# Shaping a minibinder for a SnoaL-like protein

How does a binder grip a surface where small, nonpolar side chains lie among charged ones? This site on a SnoaL-like domain-containing protein from Actinomycetes offers a helical patch of alanine, glycine and valine, with aspartates and arginines nearby. A partner must cover the patch while leaving those charges paired or in water.

The target sequence: MTAEAPRLVEEMARRFQAGDADGARALMHPAIRVQQPASLPHGGWYEGHDGMAAMGVAFARHWDRTITDPRVFGDGGNAVQVTTQTWTAKATGRSATVDVVELFAVADGAIVEIRVFQQDTRLLLATLADAVAGSQGTTGQGTTTGGGEHR

The starting 67-residue binder: MEIIYKRENKKNGLKSALLYRDEKGKIRVKFVSEKDSEVNVPFESIEEADEQIDYVERKGYGELFQV

This is the structural model for those sequences.
């Protein structure tokens, strides 16, 4: 029980926070699969460490973000991390803040799958729209992007 | 493989980024960490790859794996 999914996720987060990207990556199985919501520009399944890097690039094509308030739940081979994330669109400067849920599956001491859920993908997508498009008034103007927790 | 350029900024966990066009004409970057691990990422254009290399150099190698 003590080497269970939530502890592995917390260790991964700790290694990222410490700037130990290779150490954090080492907790992820070489055949890891990550899913992003299909409605987002970086939506779909990504495989392996190369796939994760491609996912990160696809996200960064459109947004910068800050991640705060991590909370980890679970036991056994599954964990859920909830974070508060503010995404700022690079093209518009508009921001939106949502909770993000990440479902981790762990096998043999390694993360083998991550499925990502944003509380409101429409709100995030609206940040990409020009103001002329009559957006829902959902952007958080003035939010600073790329804080130290974003790494 | 056609090498377009290579940048070697040993900062923020990133050792180097090699921007190249592969045998199928696809634009790619090989990111190499300061611990010599590698990832290879395709891009839609050289301009996009330039921008993303700048971003990774500023934010750090770990940005490639943050979910």
């Amino acid at each position: 029980m003590t080497a269970e999914a939530p502890r592995l996720v917390e260790e991964m987060a700790r290694r990222f926070q410490a700037g130990d990207a290779d150490g954090a990556r080492a907790l992820m199985h070489p055949a890891i699969r990550v899913q992003q919501p299909a409605s987002l520009p970086h939506g779909g399944w990504y495989e392996g460490h190369d796939g994760m890097a491609a996912m990160g690039v696809a996200f960064a094509r459109h947004w910068d973000r800050t991640i705060t308030d991590p909370r980890v739940f679970g036991d056994g081979g599954n964990a859920v991390q909830v974070t508060t994330q503010t995404w700022t669109a690079k093209a518009t400067g508009r921001s939106a803040t949502v909770d993000v849920v990440e479902l981790f599956a762990v096998a043999d001491g390694a993360i083998v799958e991550i499925r990502v859920f944003q509380q409101d993908t429409r709100l995030l997508l609206a940040t990409l729209a020009d103001a002329v498009a009559g957006s829902q008034g959902t952007t958080g103007q003035g939010t600073t992007t790329g804080g130290g927790e974003h790494r | 493989m056609e090498i377009i350029y290579k940048r070697e900024n040993k900062k923020n966990g990133l050792k180097s980024a090699l921007l190249y066009r592969d045998e199928k004409g696809k634009i790619r970057v090989k990111f190499v960490s300061e611990k010599d691990s590698e990832v290879n990422v395709p891009f839609e254009s050289i301009e996009e790859a330039d921008e993303q290399i700048d971003y990774v150099e500023r934010k750090g190698y770990g940005e490639l794996f943050q979910v």

All structures and binding outcomes here come from a structure prediction model, not from experiments. Every mutation is in the binder, and each mutant is built from the running best.

## The binder's helices and their neighbors

What do E44Q and L64V do together? The mutant scores below the starting design. Leu64, in the binder's second helix, rests on target Ala53, whereas the shorter valine only grazes target Gly56. Binder loop residue 44 loses a faint contact with target Arg61, and the binder's fourth strand also sheds contacts. Either mutation could be responsible.

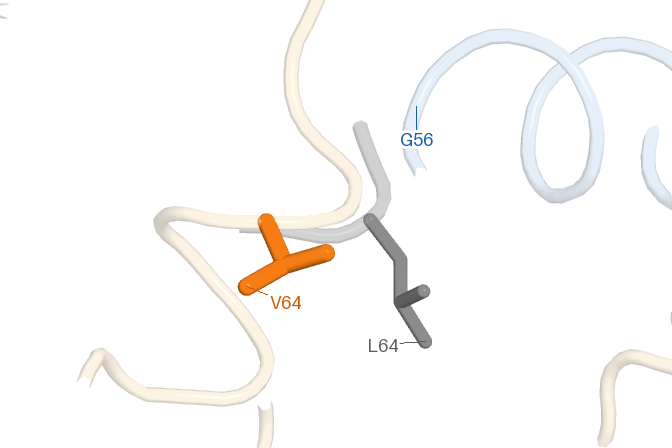
L64V near target Gly56, with the old binder laid onto the new pose, the old side chain gray, the new one orange and target residues blue. Dashes in these pictures mark polar contacts in a single prediction; the discussion ignores those that don't recur across predictions.

How does L64K fare? By the model, it is far less likely to bind. The mutant cannot be placed reliably, so its contacts are unknown. A plausible cause is the cost of burying a charge where leucine covered target Ala53.

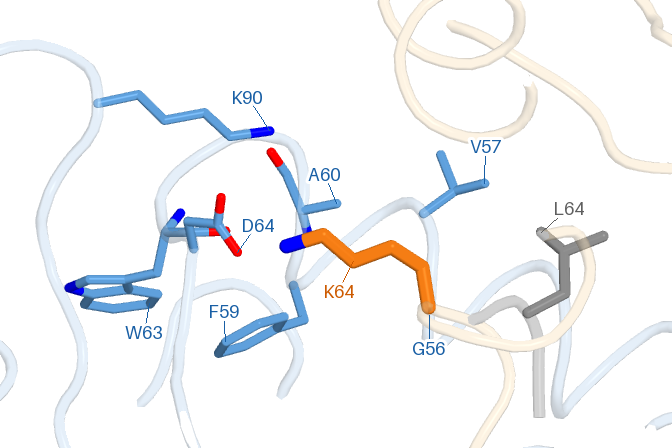
L64K laid onto the earlier pose, with target Gly56, Val57, Ala60 and Asp64.

What about N40S with Q52I? This pair scores above the start and becomes the running best. In the binder's first helix, Gln52 touches target Val57 and hydrogen-bonds to the backbone of target Ala60. Isoleucine packs against both, which may suit these nonpolar neighbors better. Binder strand residue 40 keeps its backbone hydrogen bond to target Asp50.

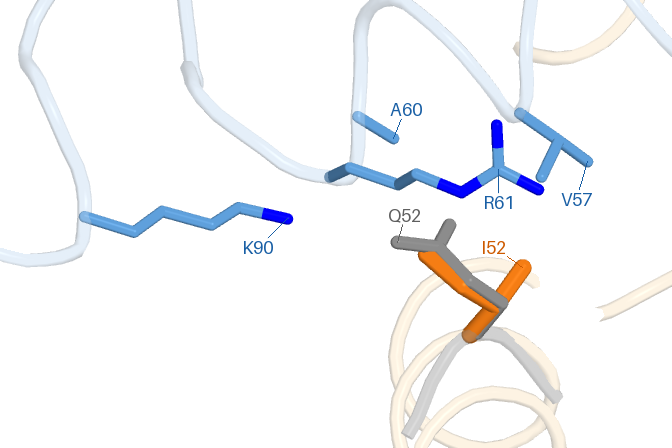
Q52I with target Val57, Ala60, Arg61 and Lys90.

What follows from P42E and G62A? The change is computed to be favorable, and both mutations are kept. Gly62, in the binder's second helix, only brushes target Phe16 and Ala21, while alanine settles against target Gly19 and Ala21. Its methyl group may add packing and steady the helix. Binder strand residue 42 skims target Arg61 before and after, but its contribution cannot be separated.

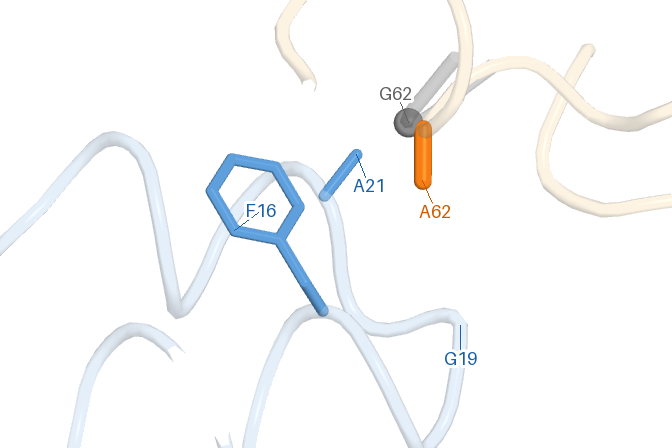
G62A with target Phe16, Gly19 and Ala21.

## The binder's tail, strands and loop

How does V67G affect the design? It scores below the running best. The binder's terminal valine lies against target Glu102 and Ile114. Glycine makes a backbone hydrogen bond to target Arg65 but has no side chain to replace that packing, which probably explains the drop.

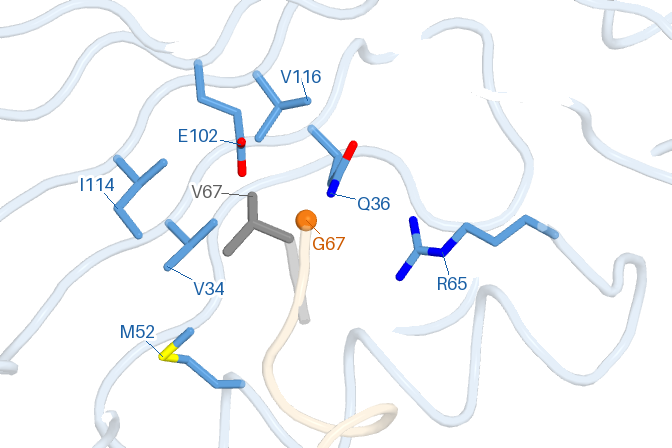
V67G with target Arg65, Glu102, Ile114 and their neighbors.

What happens with F43S and I52V? The model rates this mutant less likely to bind. Binder loop residue Phe43 covers target Val57, whereas serine finds no lasting contact. Binder Val52 still meets target Val57 but no longer reaches Ala60. Both mutations remove nonpolar surface, so either may contribute.

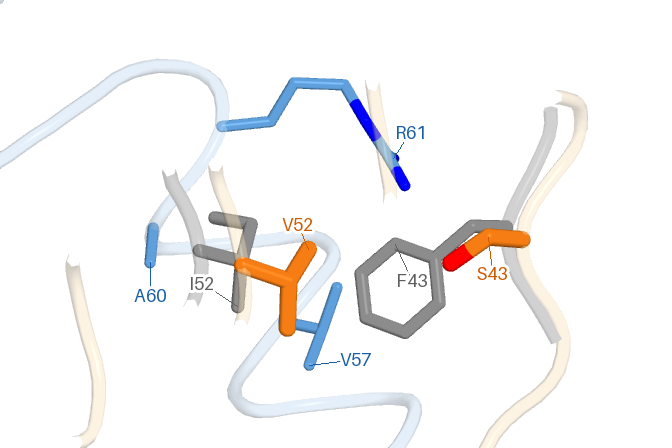
F43S and I52V with target Val57, Ala60 and Arg61.

And F43A alone? It is computed to be unfavorable. Alanine loses the contact with target Val57, while binder Val41 and Ile52 lose target Ala54 and Ala60, respectively. The ring therefore seems to support the surrounding packing as well as its own.

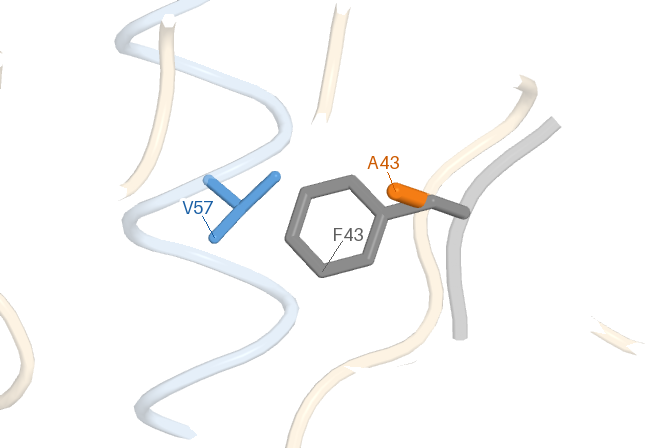
F43A beside target Val57.

Where do V41I and L64F leave the design? It scores far below the running best. In the binder's fourth strand, Val41 spans target Ala53, Ala54 and Val57, but isoleucine misses Ala54. Binder Phe64 still touches target Ala53, while binder Val39 loses target His49 and Asp50. Extra bulk at either position may disturb the fit against the target helix.

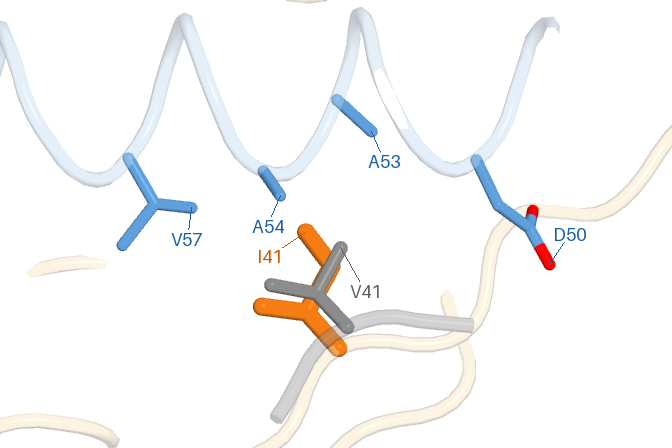
V41I with target Asp50, Ala53, Ala54 and Val57.

What does L19V do? The mutant is more likely to bind, by the model, and becomes the running best. Neither leucine nor valine at this position in the binder's second strand makes lasting contact with the target, so the contacts do not explain the gain.

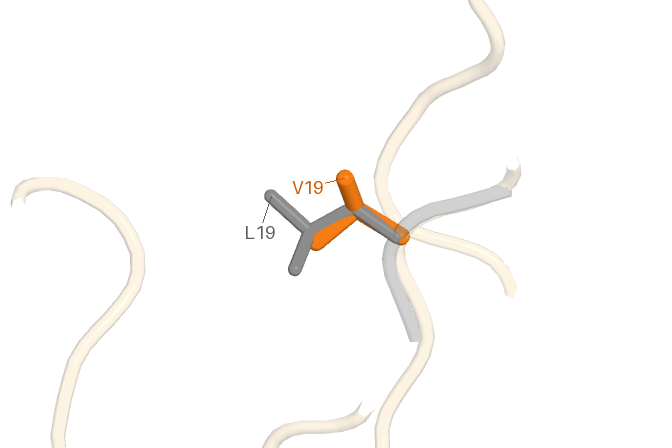
L19V, with no target residue close enough to be drawn.

How do F43Y and R58K fare? They are computed to be strongly unfavorable. Binder Tyr43 still covers target Val57, but lysine loses the salt bridge from Arg58, in the binder's first helix, to target Asp64. The cost may lie in that lost pairing, in a hydroxyl added beside a nonpolar patch, or in both.

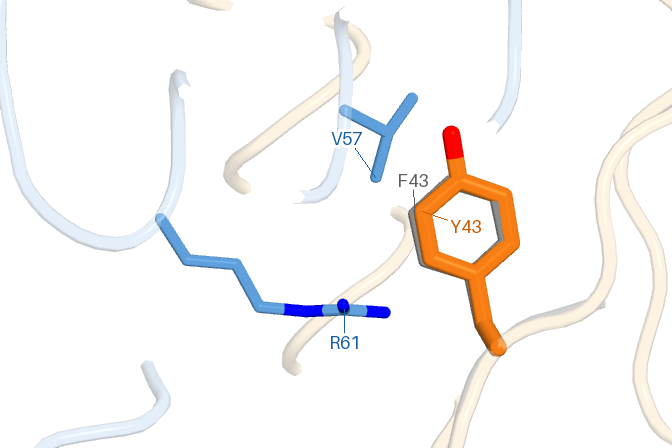
F43Y with target Val57 and Arg61.

## Polar contacts and the packing beside them

What comes of Y55F with E63R? The mutant scores about level with the running best and is not kept. In the binder's first helix, Phe55 retains tyrosine's packing against target Ala60 and Lys90 and adds Asp64. In the second helix, binder residue 63 trades a salt bridge with target Arg65 for one with target Asp64. Having both charges nearby may let the target accept the reversal.

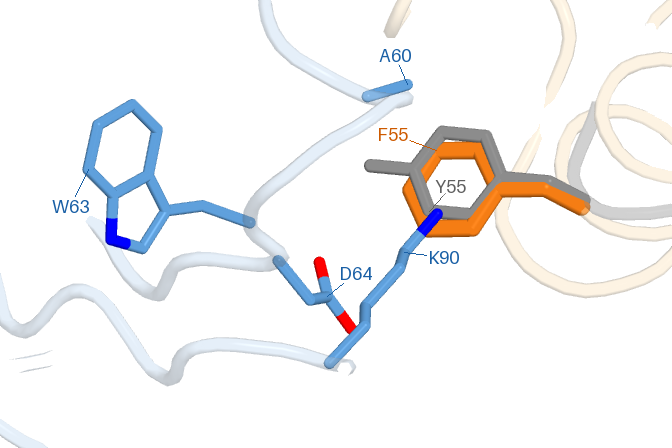
Y55F with target Ala60, Trp63, Asp64 and Lys90.

What if S40N restores the starting residue? The computed effect is about neutral, and serine stays. Either residue bonds to target Asp50 through the backbone, so the side chain seems to matter little. This points to Q52I as the source of the earlier paired gain.

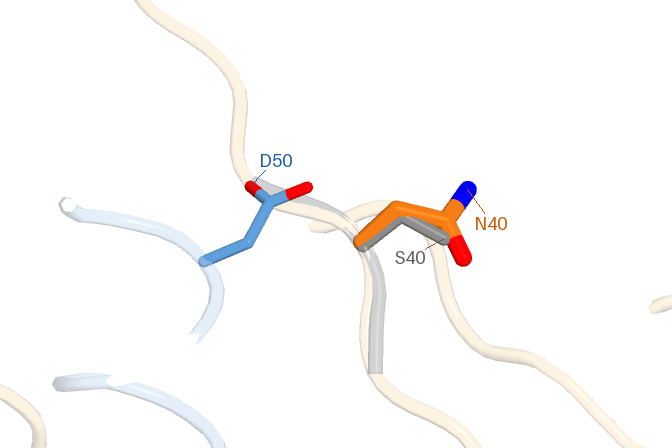
S40N beside target Asp50.

How about S40E and V67I? By the model, binding is about as likely as before, so neither is carried forward. Binder Glu40 preserves the backbone bond to target Asp50. Binder Ile67, like valine, bonds through the backbone to target Arg65 and lies against target Glu102 and Ile114, consistent with a conservative swap.

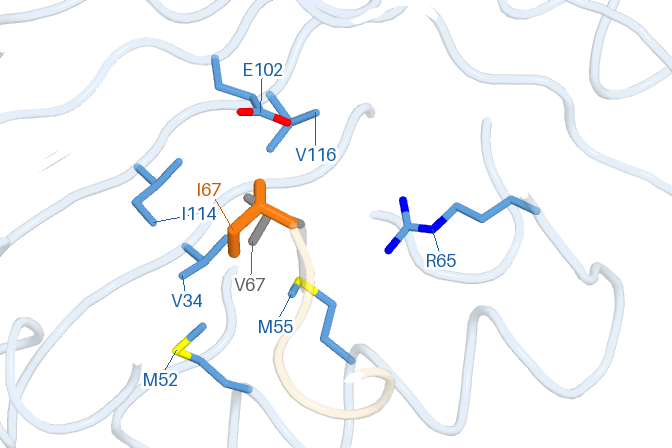
V67I with target Arg65, Glu102, Ile114 and their neighbors.

What do E48K and L64I bring? The mutant scores far below the running best, and no reliable bound arrangement emerges. Beforehand, Glu48 in the binder's first helix forms a salt bridge with target Arg61, and binder Leu64 covers target Ala53 and Gly56. Lysine could repel the arginine, and isoleucine's different branching could spoil the fit, but neither effect is isolated.

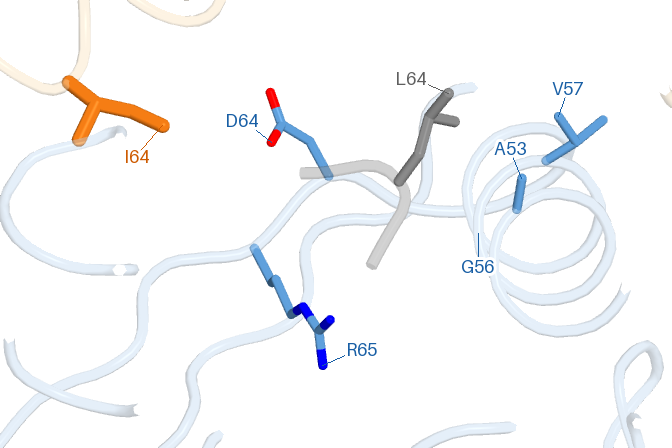
L64I laid onto the earlier pose, with target Ala53, Gly56, Val57, Asp64 and Arg65.

What is the effect of L64S with V67K? The pair is computed to be highly unfavorable. Binder Ser64 gives up target Ala53 and scarcely reaches Gly56, and the binder's fourth strand loses contacts. Binder Lys67 gains a salt bridge to target Glu102 and packing against target Met12 and Phe104, but loses the backbone bond to target Arg65. The new contacts apparently cannot offset the losses.

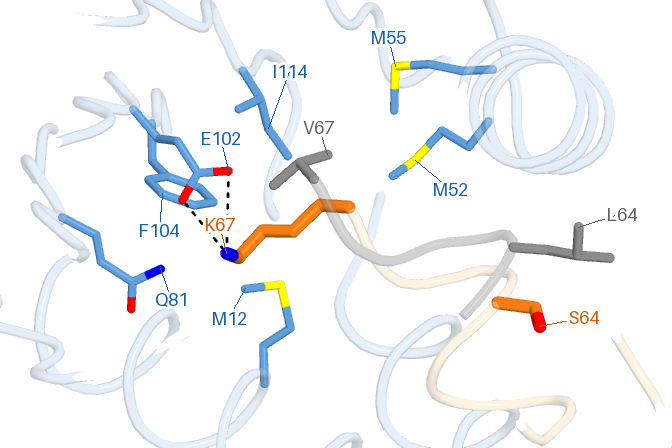
V67K and L64S with target Met12, Glu102, Phe104, Ile114 and their neighbors.

How do K59M and Y61F compare with the running best? They score about the same and are not adopted. Methionine, in the binder's first helix, loses lysine's salt bridge to target Asp64 and its hydrogen bond to the backbone of target Arg65. Phe61, in the binder's second helix, stays against target Ala21 but lacks the hydroxyl that bonded to target Arg25. These polar links may be worth little more than contact with water.

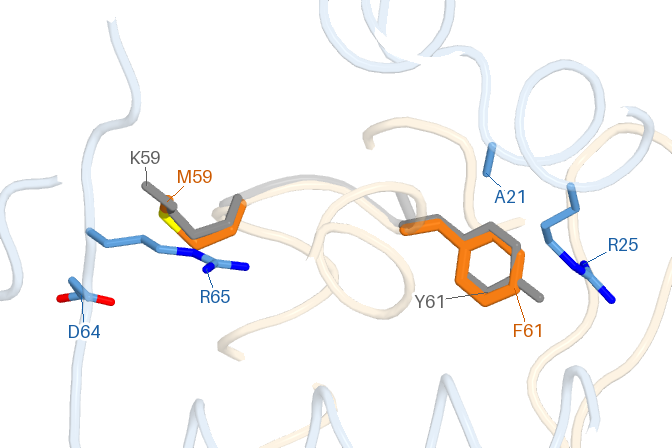
Y61F and K59M with target Ala21, Arg25, Asp64 and Arg65.

## The whole interface

The best design carries L19V, N40S, P42E, Q52I and G62A. It scores far above the start, and its interface is predicted with confidence.

Its sequence: MEIIYKRENKKNGLKSALVYRDEKGKIRVKFVSEKDSEVSVEFESIEEADEIIDYVERKGYAELFQV

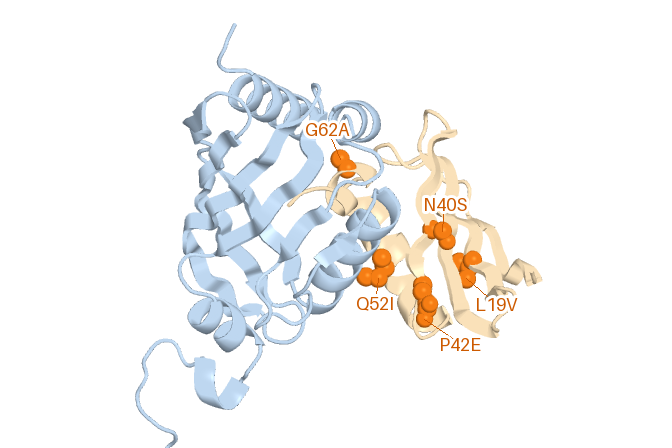
The final complex, with the target pale blue, the binder pale orange and side chains that differ from the start as orange spheres.

What does this target want from a binder? The predictions favor closely fitted nonpolar side chains along the target helix from Ala53 to Ala60, supplied by binder Val41, Phe43, Ile52 and Leu64. They also favor valine or isoleucine at binder position 67, valine at 19, and alanine at 62, though that alanine arrives together with Glu42.

Around this core, the favored design pairs binder Glu48 with target Arg61 and binder Arg58 with target Asp64, although neither bridge is tested alone. Binder position 40 accepts several polar residues, and positions 55, 59, 61 and 63 tolerate the paired swaps tried.

The predictions argue against shrinking binder Phe43, removing the side chain at 67 or placing lysine at 64. Every mutant that replaces binder Leu64 scores lower, even with another nonpolar residue there, though most carry a second mutation that may share the blame.